A loop arginine, with a lysine beside it and a second arginine close by, marks this site on fructose-2,6-bisphosphatase from Nanosalinarum sp. The starting binder is a helical protein of 90 residues. All structures and outcomes here are computed predictions, and none comes from an assay.

Target sequence: MSDTSLTMCRHGRTDYNDSGIVQGQLETEINETGEQQAEALAERLSTREFDAVYSSTMKRALQTARVVNERHGLEINQVDALREVERAEYGGEPFDDMVEDIRASDKEDYLWKPDGGESLEELKHRVLGFMEKVAQSQHDDVLAIAHGGPIKVLVPGVMGHTSKRSYQVRTDNCSVNELAHNGRYWEIELLNDTSHIG

Starting binder: GDDDDDNFDRYDEEVEELIKQIRREDNGQNLSKHEIKNLRQLLVIYLIIYDDEDDEDLEEIIEVVRDFLSKDGREPITFVIKRLVRRYHR

Here is the predicted structure of the unmutated complex.
Amino acid sequence: MSDTSLTMCRHGRTDYNDSGIVQGQLETEINETGEQQAEALAERLSTREFDAVYSSTMKRALQTARVVNERHGLEINQVDALREVERAEYGGEPFDDMVEDIRASDKEDYLWKPDGGESLEELKHRVLGFMEKVAQSQHDDVLAIAHGGPIKVLVPGVMGHTSKRSYQVRTDNCSVNELAHNGRYWEIELLNDTSHIG
Amino acid sequence: GDDDDDNFDRYDEEVEELIKQIRREDNGQNLSKHEIKNLRQLLVIYLIIYDDEDDEDLEEIIEVVRDFLSKDGREPITFVIKRLVRRYHR
Repeated sequence: MSDTSLTMCRHGRTDYNDSGIVQGQLETEINETGEQQAEALAERLSTREFDAVYSSTMKRALQTARVVNERHGLEINQVDALREVERAEYGGEPFDDMVEDIRASDKEDYLWKPDGGESLEELKHRVLGFMEKVAQSQHDDVLAIAHGGPIKVLVPGVMGHTSKRSYQVRTDNCSVNELAHNGRYWEIELLNDTSHIG
Repeated sequence: GDDDDDNFDRYDEEVEELIKQIRREDNGQNLSKHEIKNLRQLLVIYLIIYDDEDDEDLEEIIEVVRDFLSKDGREPITFVIKRLVRRYHR
């Protein structure tokens, strides 16, 4: 029997998003467009009655969460499980160069990782740990601000599948993604909705 | 613009081949850029849901696409995704 809804949103746009540069766990900040996106997201979510707010510990996610949370006034619970995938040496490099290296490897893309980094499959496991924590909570309606990676892996993750094709799931900045736990498993109710942005 | 961030949905060869096949069909030849983007996401999600089954049925994929494309104004992709998820869990 479902008793939890989760709204997960990607942080607002950064200059590295504009430039196609890998961020990973580098600390970047939302830019002017990202601030406008966060404000539009805040307006869209202003009528919701969240009883908990979570955020990735990363600056760009917290910046977005704070803008949204101005309308709700809750404590922002910062969690490591929602951080972006660790890209290690690729941080600051063109995203397309990383993709070329992934494709040149003899690994499945969702298992590939740089030294000191993590794969999408490893990311999926920590994000599912967060989802289990939320499902076991007493909360009814939860907001979480995270990154592209966590949202991408959640799609196969809630089906019990590997992270195959997670890279191909499109997640736009400040998109709204909604899941509902029905007492047995999480169901996707909305994916990559940006109607509030334009 | 919106294709130049960390989304690389164009790199799935199976999805791109399916898009090419659908565009050869009568109702897929004049899809807008927005409609192609939505179709790509739909195909990715379909294959995520059903990829662990040994018999990916091209006929079923095409039927889902036809239903999606047949709606006047092309129904929002989120309704199609929700329907696919519910079908999978039944």

Binder helix 1 lies against the target's Phe95 and Val99, helix 2 follows the stretch from Arg165 to Arg170, and helix 4 meets the strand bearing Leu190. Each step mutates the current lead, initially the starting binder.

## Step 1: Y11Q+E14W+Y88L

Binder Tyr11 packs against target Val99 and Arg103, Glu14 pairs with target Arg165, and Tyr88 contacts target Met159 and His161. With all three replaced, the modelled interaction gets much weaker, and the starting binder remains the lead. The pose shifts, Gln11 only grazes target Gln168, and Trp14 and Leu88 find no steady partner. Losing aromatic packing and a salt bridge together probably explains the decline.

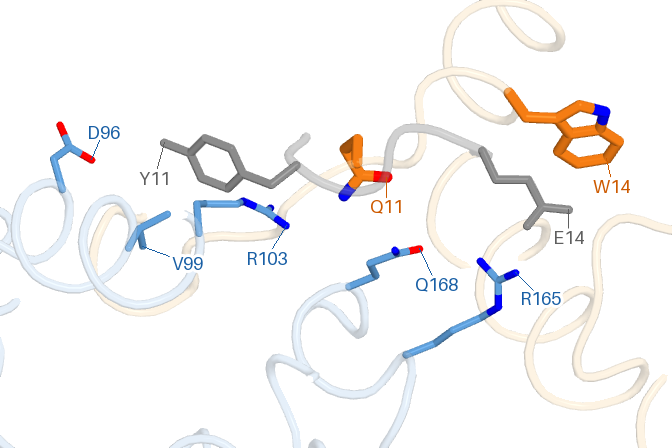
Y11Q and E14W near target Val99, Arg103 and Arg165, with old side chains gray, new ones orange and target residues blue. The close-ups each come from a single predicted structure, whose polar contacts are dashed; the text follows the consensus of the predictions, so the two can differ.

## Step 2: T78N

Thr78, in binder helix 4, rests on target Leu190. The mutation is predicted to be beneficial and is carried forward. Asn78 keeps that contact, extends to target Leu191 and hydrogen-bonds to its backbone. The longer amide side chain seems suited to reaching the exposed main chain just past the strand.

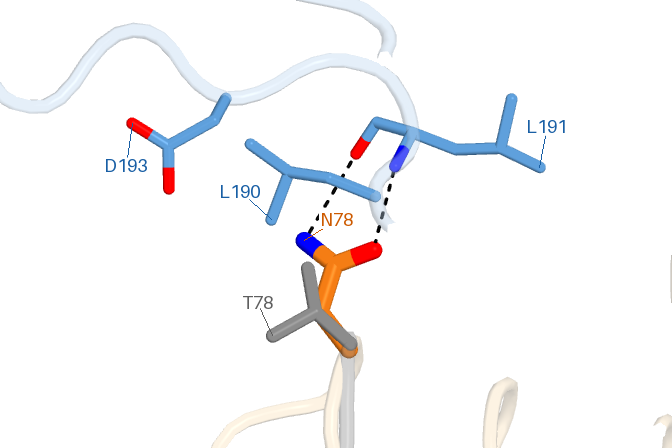
T78N beside target Leu190, Leu191 and Asp193.

## Step 3: F8M

Binder Phe8 sits against target Phe95, Val99 and Tyr167. Methionine is predicted to be neutral here, so the lead is unchanged. Met8 touches the same residues and adds a main-chain hydrogen bond with Tyr167, suggesting that this hydrophobic patch does not require a ring.

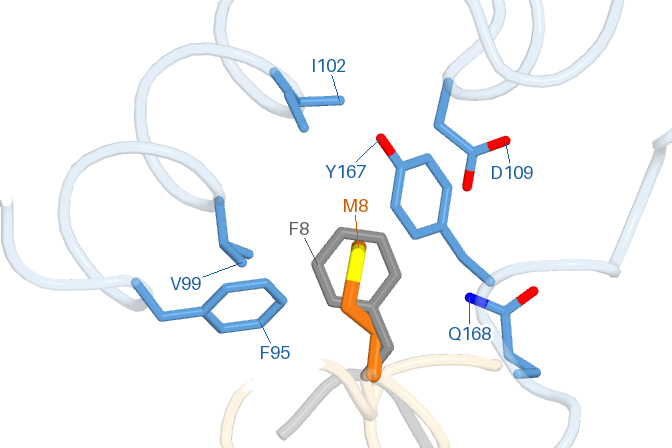
F8M among target Phe95, Val99 and Tyr167.

## Step 4: F8Y+I48V+N78L

Alongside binder Phe8 and Asn78, this step changes Ile48, which packs against target Val155, Pro156 and Arg165. The set is predicted to be strongly deleterious and is discarded. Tyr8 trades target Val99 for Gln168, the shorter Val48 no longer reaches Val155, and Leu78 cannot make the side-chain hydrogen bond to Leu191. Any of these losses could contribute.

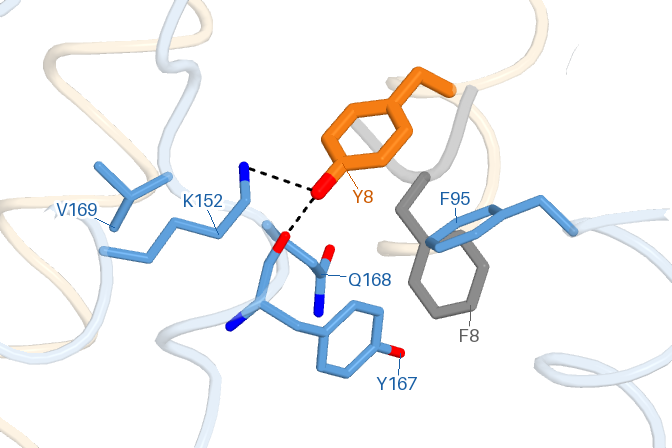
F8Y near target Phe95, Tyr167 and Gln168, with the old binder laid onto the new pose.

## Step 5: L47Y

Leu47, in binder helix 2, leans on target Arg165. The modelled interaction stays about as strong with tyrosine, which is not kept. Tyr47 packs on the same arginine, whose long side chain apparently accepts either an aliphatic or an aromatic neighbour.

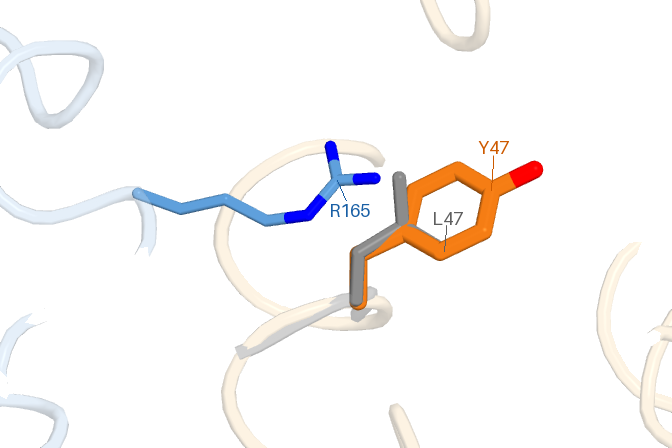
L47Y against target Arg165.

## Step 6: D6R+D12E+E14Y

Binder Asp6 touches target Phe95, while Asp12 and Glu14 both form salt bridges with target Arg165. The modelled interaction gets far weaker, and the current lead stands. No reliable pose emerges, so there are no new contacts to interpret. Making helix 1 less acidic beside a basic surface is one possible cause.

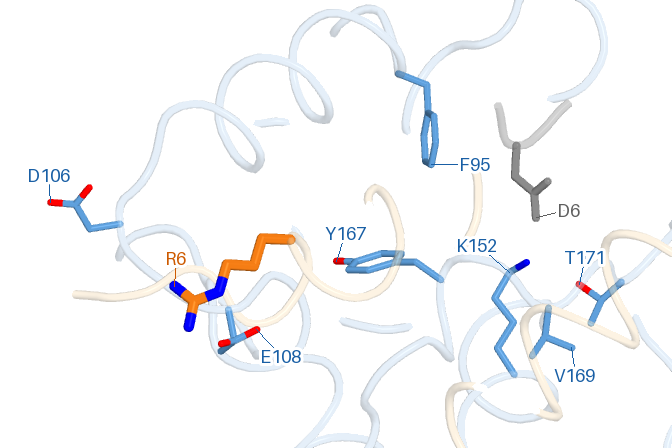
D6R near target Phe95, Lys152 and Tyr167, with the variant laid onto the earlier design's pose.

## Step 7: D4F+V15L+H89L

Binder Asp4 brushes target Arg170, Val15 has no steady contact, and His89 packs against target Tyr185 and Glu187. These mutations are predicted to be deleterious together and are dropped. Phe4 and Leu15 make only glancing contacts, Leu89 retains just Tyr185, and binder Ile48 loses target Val155. The added hydrophobic surface seems to find little to bury itself against.

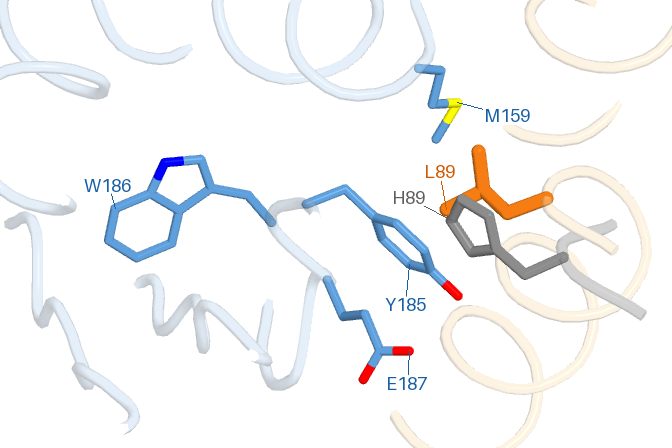
H89L near target Met159, Tyr185 and Glu187.

## Step 8: D6E

Binder Asp6, resting on target Phe95, is lengthened with its charge intact. The predicted effect is neutral, leaving the lead as it is. Glu6 forms a salt bridge with the target's Arg10 but also approaches the target's Glu84, so attraction and repulsion may cancel.

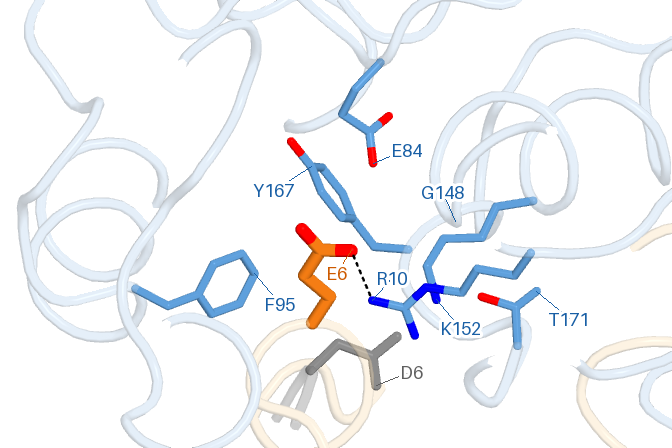
D6E near target Arg10, Glu84 and Phe95.

## Step 9: D12T

Binder Asp12 pairs with target Arg165 and packs against target Gln168. Threonine makes the modelled interaction weaker and is not adopted. Thr12 loses the salt bridge and scarcely reaches Gln168. Because this mutation is made alone, it suggests that the carboxylate is useful in the present pose.

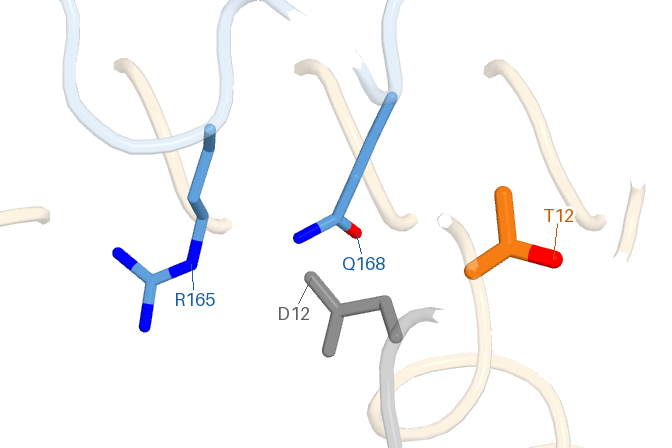
D12T beside target Arg165 and Gln168.

## Step 10: N7D+R40H+Q41N

Binder Asn7 grazes target Phe95, Arg40 has no steady partner, and Gln41 packs against target Arg170 and hydrogen-bonds to its backbone. The modelled interaction gets stronger, and this variant becomes the current lead.

In a shifted pose, Asp7 packs on Phe95, and His40 contacts Arg170 and bonds to the backbone of target Gln168. Asn41 keeps the bond to Arg170 and also touches target Leu191, while binder Asp12 gives up its salt bridge to target Arg165. Added backbone bonding and less positive charge near Arg170 may both help, although no mutation is isolated.

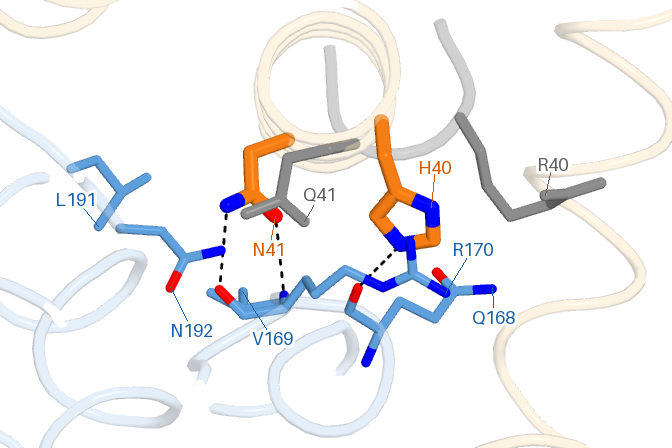
Q41N and R40H along target Gln168, Arg170 and Leu191.

## Step 11: D3Y+N38Q+H89R

Binder Asp3 makes no steady contact, and Asn38 lightly touches target Leu191 and Asn192. His89 now packs against target Met159 and Tyr185 and bonds to the backbone of Val158. The combination is predicted to be beneficial, and all three mutations join the lead.

Tyr3 remains unengaged, Gln38 skims target Leu190, and Arg89 keeps the packing without the hydrogen bond. These contacts do not explain the gain. Elsewhere, binder His34 and Lys37 pick up hydrogen bonds to target Asp193 and Thr194, respectively.

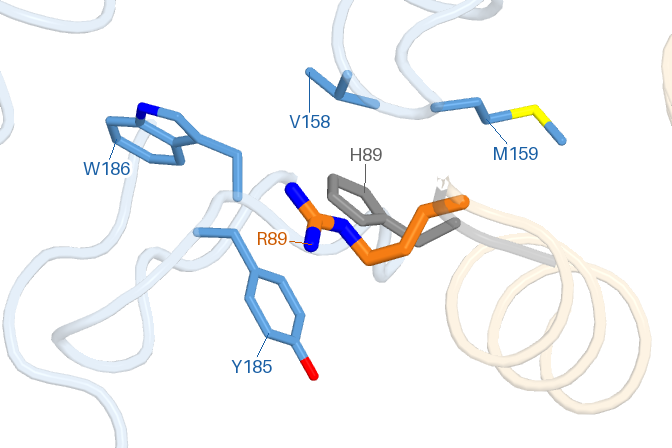
H89R near target Val158, Met159 and Tyr185.

## Step 12: D2Y+R10M+E25H

Binder Asp2 and Glu25 lack steady contacts, whereas binder Arg10 pairs with target Asp96, packs on Val99 and makes a backbone hydrogen bond to Arg103. The modelled interaction gets weaker, so the lead is retained. Tyr2 and His25 stay unengaged. Met10 settles among target Phe95, Val99, Ile102 and Tyr167, while binder Phe8 and Tyr11 lose contacts there. The new packing may not repay these losses and the missing salt bridge.

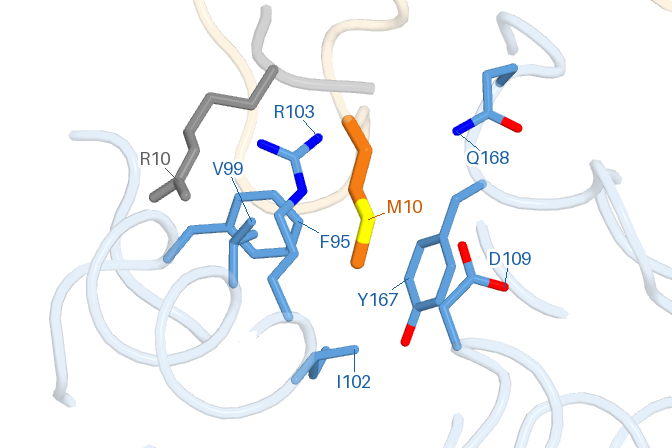
R10M among target Phe95, Val99, Ile102 and Tyr167, with the old binder laid onto the new pose.

## Step 13: Y11P+H34N+K37H

Binder Tyr11 packs against target Val99 and Tyr167 and hydrogen-bonds to Asp109. Binder His34 bonds to target Asp193, and Lys37 to target Asp172 and Thr194. Replacing them is predicted to be deleterious, and the variant is set aside. Asn34 and His37 still form hydrogen bonds, but the pose shifts and Pro11 only brushes target Arg170. Proline removes the aromatic contacts and may also distort helix 1.

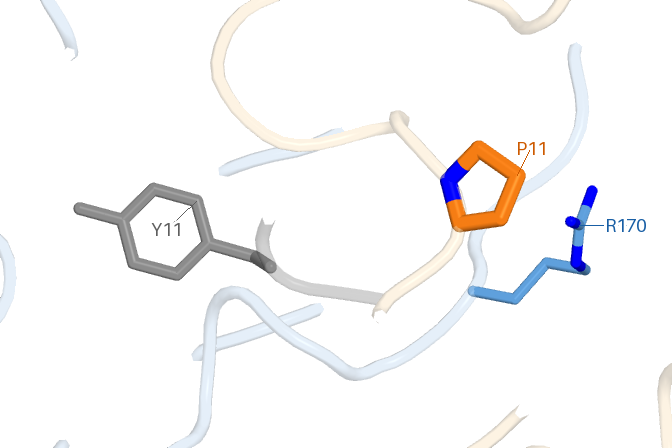
Y11P near target Arg170, with the old binder laid onto the new pose.

## Step 14: G1S+R10M+K37H

Binder Gly1 has no steady partner, while binder Arg10 and Lys37 form salt bridges with target Asp96 and Asp172. The modelled interaction gets weaker, and the lead holds. The pose moves: Ser1 stays free, Met10 packs on target Val99, and His37 hydrogen-bonds to Asp172. As in step 12, the salt bridge to Asp96 disappears and binder Tyr11 leaves Val99, making R10M a plausible shared cause.

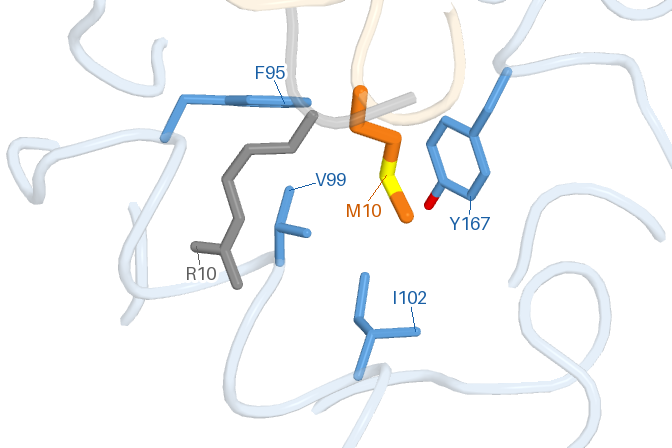
R10M near target Phe95, Val99 and Tyr167, with the old binder laid onto the new pose.

## Step 15: D2Y

Binder Asp2, which has no steady target contact, is now mutated alone. The change is predicted to be neutral and is not kept. Tyr2 is equally unengaged, so the decline in step 12 more likely comes from the other mutations.

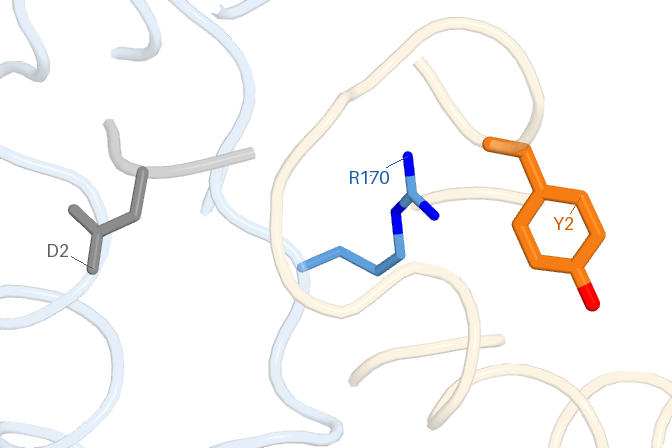
D2Y with target Arg170, the old binder laid onto the new pose.

## Step 16: D12S+H34N+K37H

Binder Asp12 now only grazes target Gln168 and Arg170, while His34 and Lys37 hold target Asp193, Asp172 and Thr194. The modelled interaction is essentially unchanged, as is the lead. Ser12 has no steady contact, Asn34 bonds to Asp193 and Thr194, and His37 bonds to Arg170 and Asp172.

Unlike in step 9, Asp12 has no salt bridge to lose, which may explain the tolerance. The comparison also points to Y11P as the likely liability in step 13.

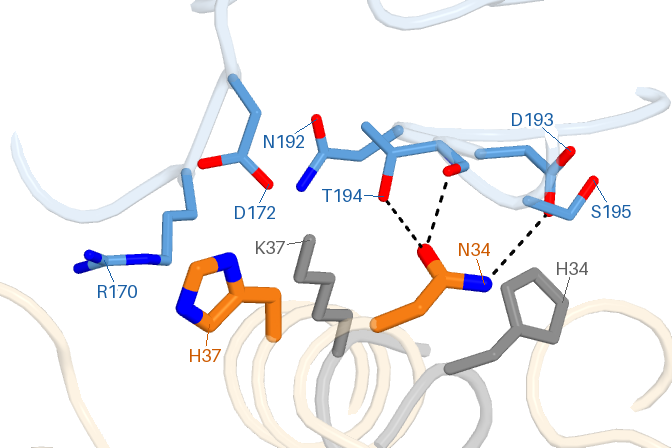
K37H and H34N near target Arg170, Asp172, Asp193 and Thr194.

## The final design

The best design is the lead from step 11, carrying D3Y+N7D+N38Q+R40H+Q41N+T78N+H89R. Its modelled interaction is much stronger than that of the starting binder, and its interface is predicted with confidence.

Final binder: GDYDDDDFDRYDEEVEELIKQIRREDNGQNLSKHEIKQLHNLLVIYLIIYDDEDDEDLEEIIEVVRDFLSKDGREPINFVIKRLVRRYRR

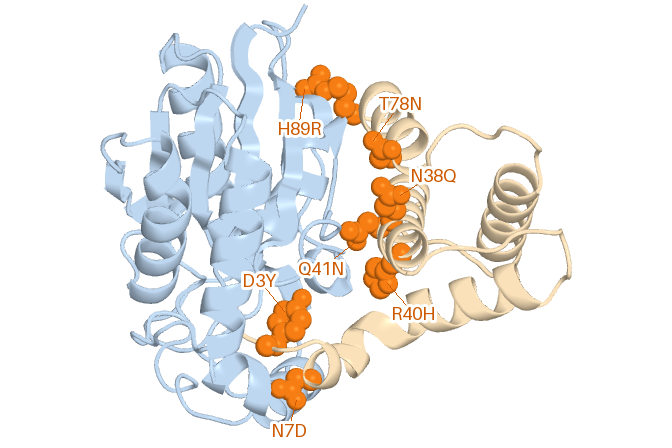
The final complex, with the target pale blue, the binder pale orange and side chains that differ from the start as orange spheres.

## What the predictions favor

On binder helix 1, the predictions favor a hydrophobic residue at position 8 against target Phe95, arginine at 10 for target Asp96, and tyrosine at 11 for target Val99, Asp109 and Tyr167. Acidic residues at binder positions 14, 51 and 53 complement target Arg165 and Lys164.

On helix 2, binder His40 and Asn41 bond to the backbone of target Gln168 and Arg170, and positions 34 and 37 appear to accept different hydrogen-bonding side chains. Binder Val44, Ile45, Ile48 and Val85 supply nonpolar packing around target Pro156, Met159 and Val169. On helix 4, asparagine at 78 is the one gain traced to a single mutation, while binder Lys82 and Arg86 pair with target Glu189 and Glu187.

The predictions disfavor removing an acid while it is paired with target Arg165. They also argue against replacing binder Arg10 or Tyr11, or shortening Ile48, although those changes appear only in combinations. Bulky hydrophobic residues with no surface to pack against show no clear predicted benefit.